# Shaping a nanobody against an archaeal acylphosphatase

Our target is acylphosphatase from Methanoregulaceae, a small enzyme of a family that hydrolyses acyl phosphates.

Here is its sequence: MKKVLVRVRGRVQGVGFRYFVRDAAMIHGVTGWVKNNPDGSVSVAASGEEGILRDFLQDLWAKDDPIIRVNAMHTEWHDADNPGEGFEIRR

And here is our starting binder, a nanobody of 115 residues: QLQLVESGGGLVQAGGSMRLSCAASRNAFIRLAGWHRQAPGKQRELVAKIFGSTTGYADSVKGRFTISRDNTKNTVYLQMNSLKVEDTAVYYCAATVRGEPEDYWGQGTQVTVSS

The two are predicted to dock like this:
Amino acid sequence: MKKVLVRVRGRVQGVGFRYFVRDAAMIHGVTGWVKNNPDGSVSVAASGEEGILRDFLQDLWAKDDPIIRVNAMHTEWHDADNPGEGFEIRR
Amino acid sequence: QLQLVESGGGLVQAGGSMRLSCAASRNAFIRLAGWHRQAPGKQRELVAKIFGSTTGYADSVKGRFTISRDNTKNTVYLQMNSLKVEDTAVYYCAATVRGEPEDYWGQGTQVTVSS
């Protein structure tokens, strides 16, 4: 069981990216949350099995979306004991 | 607003195949889509889901059902092979679209598998 904390930069606010992240989390079965940051970046927290989390992170690049543009992603990995419930859009 | 319209249901013999379609009533970028079913006296259950090229299936249908989509037609499909009497249910399409928080649901289509 692992957890990732992710900061995503690019054209990611005001373009539906948080909803995109929620949908990606739902398909992979990861739990956590996503929020907009004041500096224009987006923070994501996700918990799950490591292989599942790696597939989830790959989808966050949003390569097939015509509007979202992810330019950079900083990821920190942590061990986790318990996943939370569901996936929440904060704020 | 947006409506999802299912088609393709009906009566089929066990061992047979059937393809369900779910079309959006307007141009919309479908992001997460899924098929759910509800048998008489049971709760609605997820059968299959698709996001981009990633798919997921209920254990009861793995290897028999295939979800796919055609974004140029705003349409999601469920190919059902090797049908069993236990697959008898009303099948519902559900989807999210780009830029919107809401889930959209179709009205459902009946699938009846006879022995």

The site on the target has a helical part, made of Y19, F20, R22, D23, A24, M26, I27, H28 and D59, and a loop part, made of V15, G16, D65, P66, I67 and I68. We number sequentially along each chain, without an antibody numbering scheme.

Keep in mind that every structure and every outcome here is computed, not measured. We compare each mutant with the best design so far, beginning with the starting nanobody, which the prediction cannot place reliably on the target.

## The three binding loops

We begin with F51V/G99Y, which is predicted to bind worse. It trades a ring in CDR2 for a small branched side chain and puts a ring on a CDR3 glycine. Neither version has a trustworthy pose, so contacts cannot tell us why.

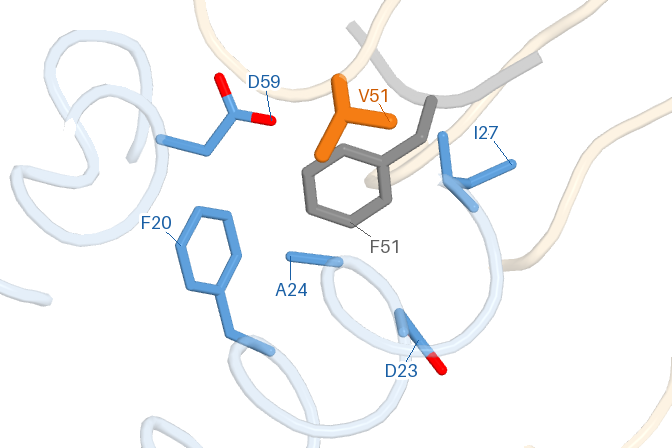
Here is F51V near target F20, D23, A24, I27 and D59, with the old side chain gray, the new one orange and the target's residues blue. Each close-up shows one of several predicted models, with close polar atoms joined by dashes; the text goes by what most predictions agree on, which may be fewer bonds.

With L32T/F51Y, predicted affinity decreases. Both changes add a hydroxyl at a hydrophobic position, one in CDR1 and one in CDR2, and the binder's placement stays uncertain.

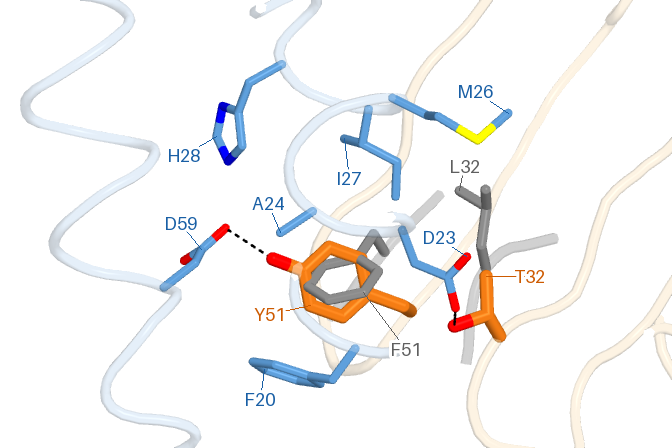
F51Y and L32T appear with target F20, D23, M26, I27 and their neighbours.

L32K/G56W comes out behind in the prediction. A positive charge enters CDR1 and a bulky ring enters CDR2, again with no dependable interface for us to inspect.

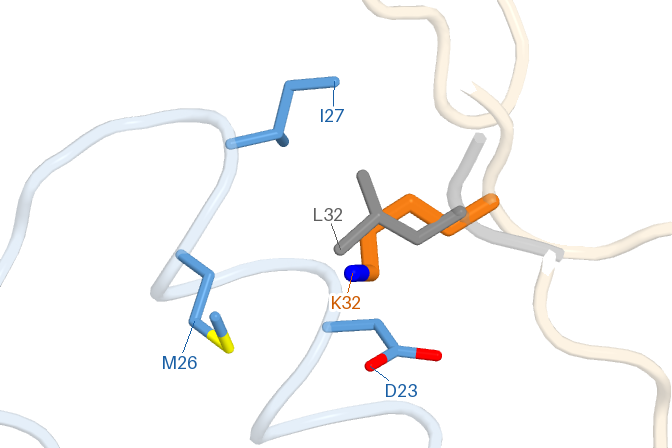
We see L32K beside target D23, M26 and I27.

Next, F29H/G99F/E100Y leaves predicted affinity about the same. CDR1 becomes more polar and CDR3 more aromatic, but no clear pose emerges, and we keep the starting design.

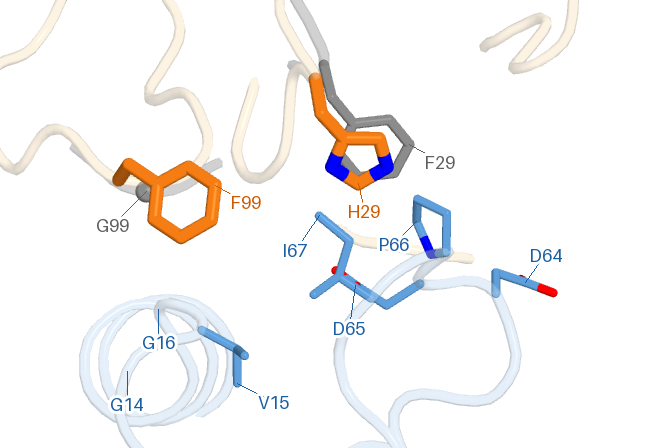
G99F and F29H are shown with target G14 to G16 and D64 to I67.

What about P101L alone? It is expected to reduce affinity. Proline restricts the backbone, so it may help shape CDR3, though we have no contacts to check that against.

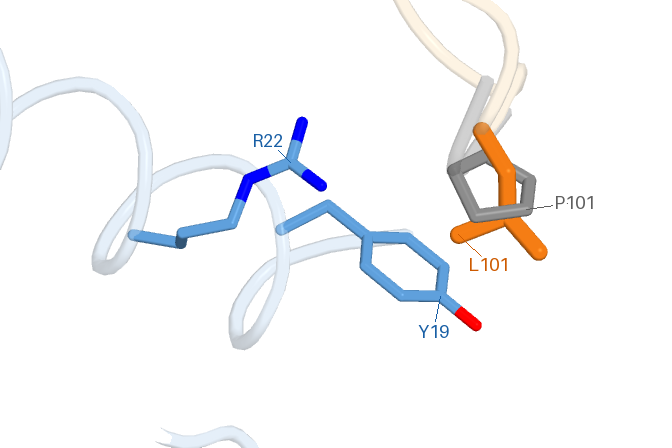
P101L is drawn with target Y19 and R22.

For F51Y/R98L/G99A, the predicted effect is negative. CDR2 gains a hydroxyl, while CDR3 loses a positive charge and some flexibility. With the pose unresolved, the cause remains open.

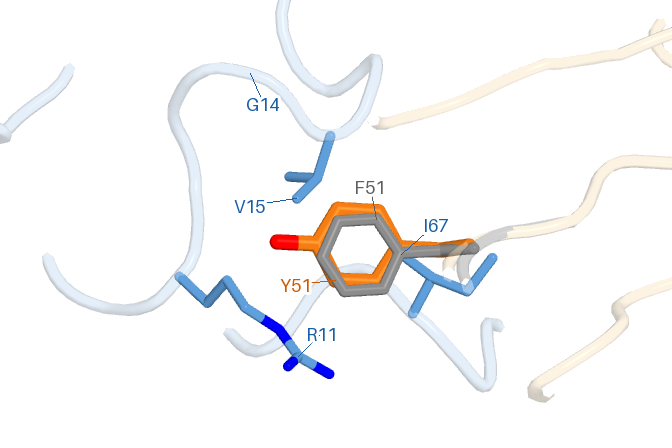
F51Y appears with target R11, G14, V15 and I67, the old binder laid onto the new pose.

I50W/F51R is predicted to bind worse. It enlarges one CDR2 residue and charges the next, and the structure is still too uncertain to offer an explanation.

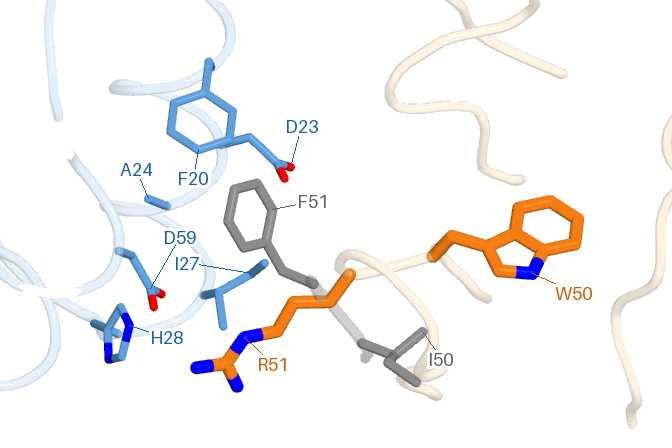
F51R and I50W are shown near target F20, D23, A24, I27, H28 and D59.

Now take I30L/R31Q, in CDR1. Predicted affinity increases greatly, and we carry both changes forward. For the first time we have a credible pose: binder Q31 rests against target F20 and D23 and hydrogen bonds to D23, while binder L30 makes no consistent contact.

You might expect arginine to suit an aspartate, but perhaps the shorter, neutral glutamine fits this space better. Since the changes arrive together, we cannot credit either alone.

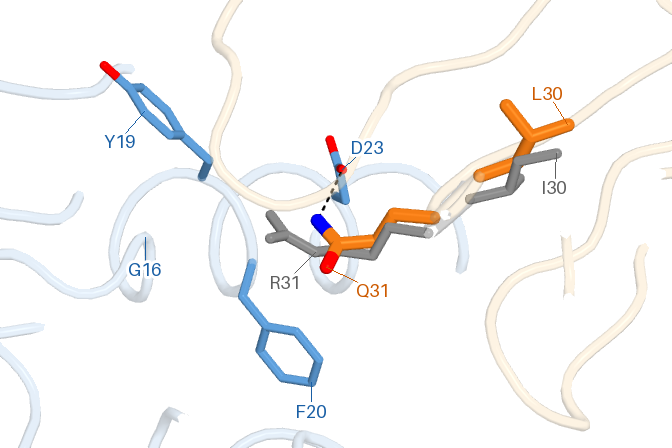
R31Q and I30L appear with target G16, Y19, F20 and D23.

## The target helix and its neighbouring loop

On this new background, F51L/T54W/R98I comes out far behind in the prediction. Before the changes, binder F51 nestles among target F20, D23, A24, I27 and D59, and binder T54 touches target I27. Binder R98 forms a salt bridge with target D65 and lies against P66 and I67. With all three replaced, the reliable pose disappears.

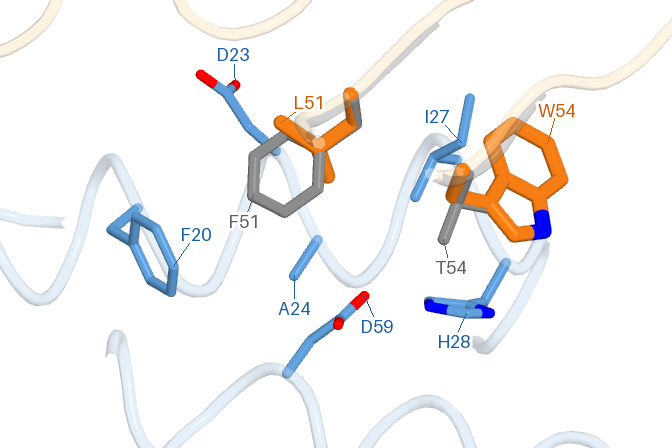
F51L and T54W are laid onto the earlier design's pose, beside target F20, D23, A24, I27, H28 and D59.

F51L/R98H is expected to reduce affinity sharply. Leucine keeps the phenylalanine's other partners but no longer reaches target D59. Histidine touches target D65 and hydrogen bonds to it, but gives up the salt bridge and the contacts with target P66 and I67. Shorter reach and lost charge are both plausible causes.

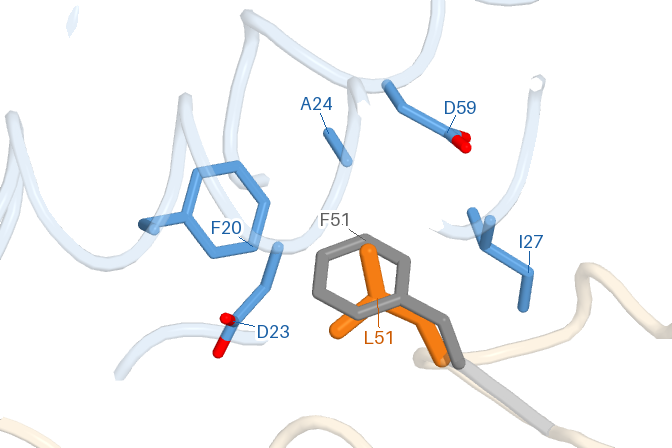
We see F51L among target F20, D23, A24, I27 and D59.

The single change T54L is predicted to bind much worse. Threonine sits against target I27, whereas the leucine mutant cannot be placed with confidence. A hydrophobic neighbour does not guarantee room for a larger hydrophobic residue, and this position may need threonine's compact shape or its hydroxyl.

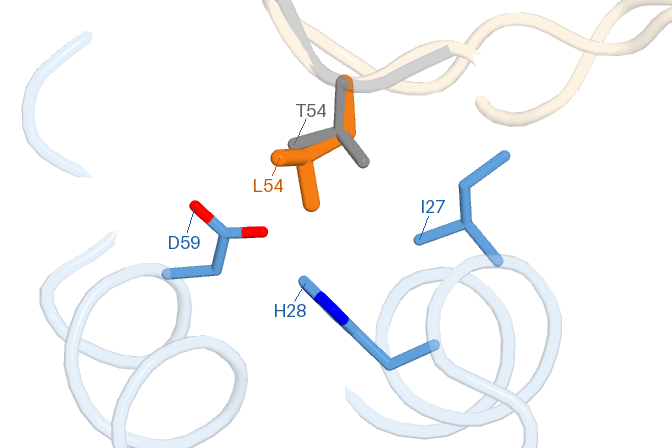
T54L is laid onto the earlier design's pose, near target I27, H28 and D59.

D103F, in CDR3, is expected to enhance affinity, and it joins the best design so far. The aspartate has no lasting contact with the target, while the phenylalanine lies against target R22 and M26. An aromatic ring suits both methionine and the long side chain of arginine, so the gain probably comes from this added packing.

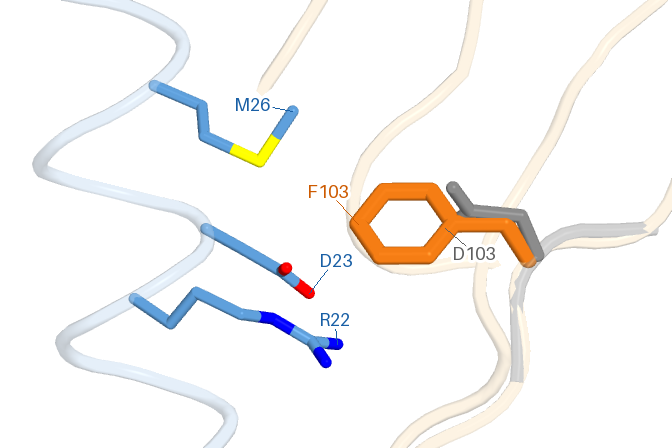
D103F is shown with target R22, D23 and M26.

With Q31F/L32R/R98F, predicted affinity decreases steeply. Binder position 31 loses its hydrogen bond to target D23 and only grazes D65. Binder L32, which covers target D23, M26 and I27, gives way to an arginine that touches target F20 and forms salt bridges with D23 and D65. Binder position 98 lets go of the target loop.

The whole pose shifts. Framework residues H36 and L46 now meet target I27, binder K49 and T54 lose their packing against it, and binder F51 leaves target D23. The new salt bridges apparently cannot make up for the disruption.

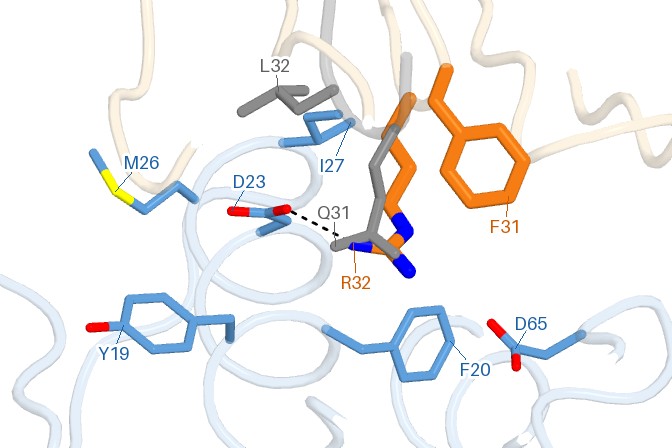
L32R and Q31F appear with target Y19, F20, D23, M26, I27 and D65.

For K49T/R98H, the predicted effect is strongly negative. Threonine still touches target I27 but loses the lysine's hydrogen bond to that residue's backbone. Histidine again replaces the salt bridge to target D65 with a hydrogen bond, and contact with target P66 goes. Both mutants containing R98H fall far behind, which casts suspicion on that change, although neither isolates it.

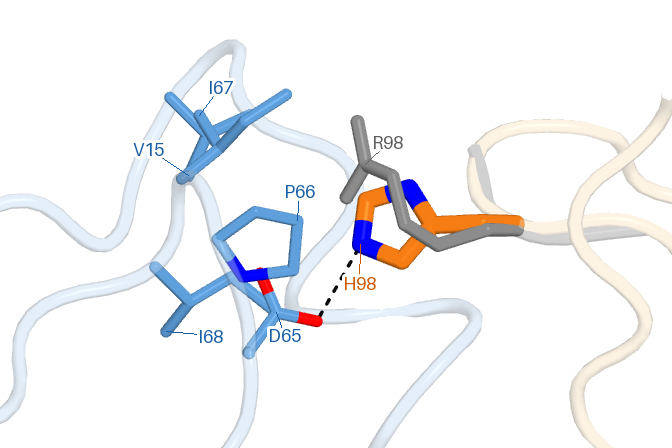
R98H is drawn beside target V15 and D65 to I68.

## Around target F20, D23 and I27

F29I/G56K/E102D comes out ahead in the prediction, so we keep all three changes. None of the old residues holds a steady contact. Now binder K56 leans on target I27, binder I29 just brushes target P66, and binder D102 still has no regular partner. Lysine's long hydrocarbon stem can pack against isoleucine, which may explain the gain, but the other changes could contribute.

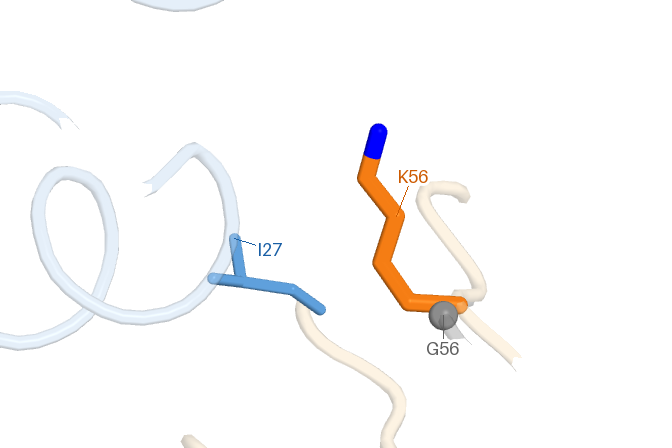
We see G56K next to target I27.

Q31Y is predicted to bind far worse. Tyrosine keeps the contact with target F20, but its hydrogen bond goes to target D65 instead of D23. Elsewhere, binder K49 loses its hydrogen bond to the target backbone, which in the best design so far is at M26. Binder R98 also leaves target P66, and binder F103 leaves target R22. This single change suggests that glutamine's size and its bond to D23 help seat the wider interface.

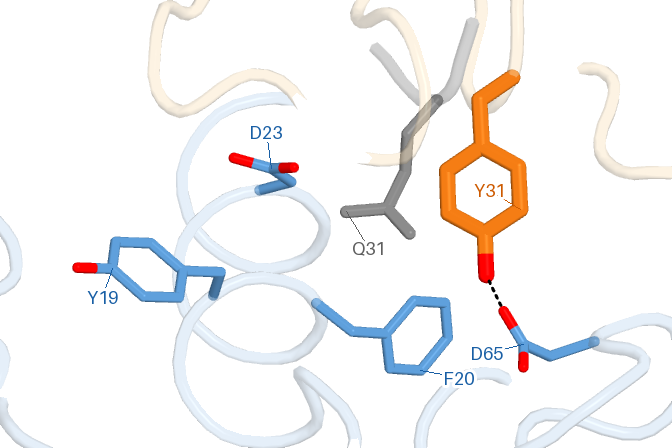
Q31Y is shown with target Y19, F20, D23 and D65.

I29L/Q31G/K56G is expected to reduce affinity greatly. Glycine at 31 loses the hydrogen bond and the packing against target F20, and hardly reaches target D23. Binder positions 29 and 56 lose touch with target P66 and I27, respectively. Binder E100 gains a backbone hydrogen bond to target R22, but binder F51 parts from target D59, and binder R98 from target P66. This fits a need for glutamine at 31, though the other changes may share the blame.

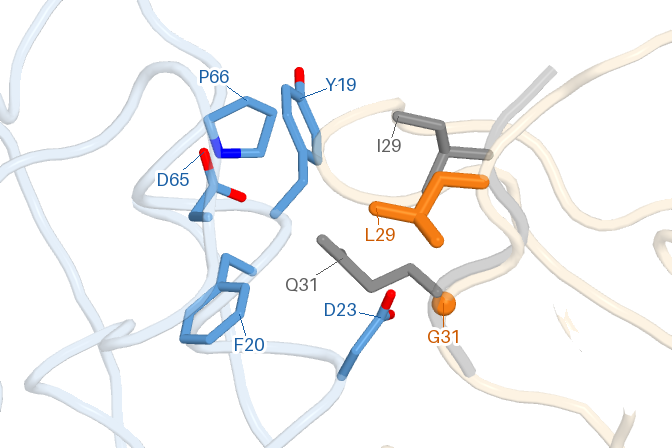
Q31G and I29L appear with target Y19, F20, D23, D65 and P66.

## The whole interface

Our best design overall carries F29I/I30L/R31Q/G56K/E102D/D103F. It is predicted to bind far better than the start, and its interface is modelled with confidence.

Here is its sequence: QLQLVESGGGLVQAGGSMRLSCAASRNAILQLAGWHRQAPGKQRELVAKIFGSTTKYADSVKGRFTISRDNTKNTVYLQMNSLKVEDTAVYYCAATVRGEPDFYWGQGTQVTVSS

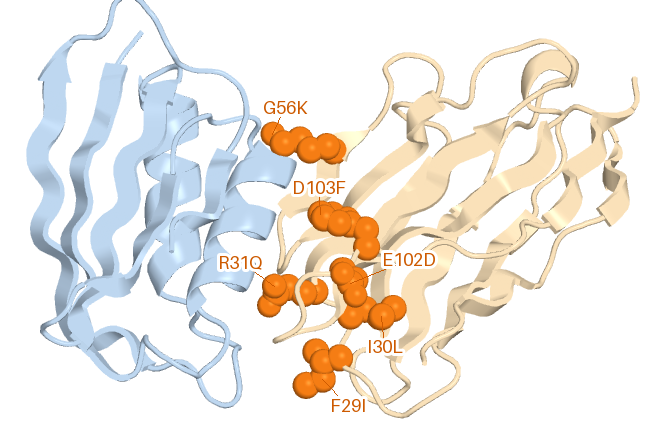
The whole complex is shown with the target pale blue, the binder pale orange and the side chains that differ from the start as orange spheres.

So what does this target want? The predictions favor a binder that offers hydrogen bonds to target D23 and covers the hydrophobic surface around it. Binder Q31 and T96 supply those bonds. Binder L32 covers target M26 and I27, and the ring of binder F51 reaches from target F20 to D59. Around target I27, the favored design places a compact T54 and the long side chains of K49 and K56.

In CDR3, the predictions favor an aromatic residue over aspartate at 103, against target R22 and M26. They also favor proline at 101, beside target Y19, and probably a long, positive R98, which pairs with target D65 and hydrogen bonds to the backbone of target V15.

On the evidence of single changes, the predictions argue against tyrosine at 31 and leucine at 54 or 101. Less directly, since those changes come in combinations, they argue against replacing binder L32, K49, F51 or R98. Above all, they favor adding contacts at unused positions while keeping the hydrogen bonds and packing around target D23 intact.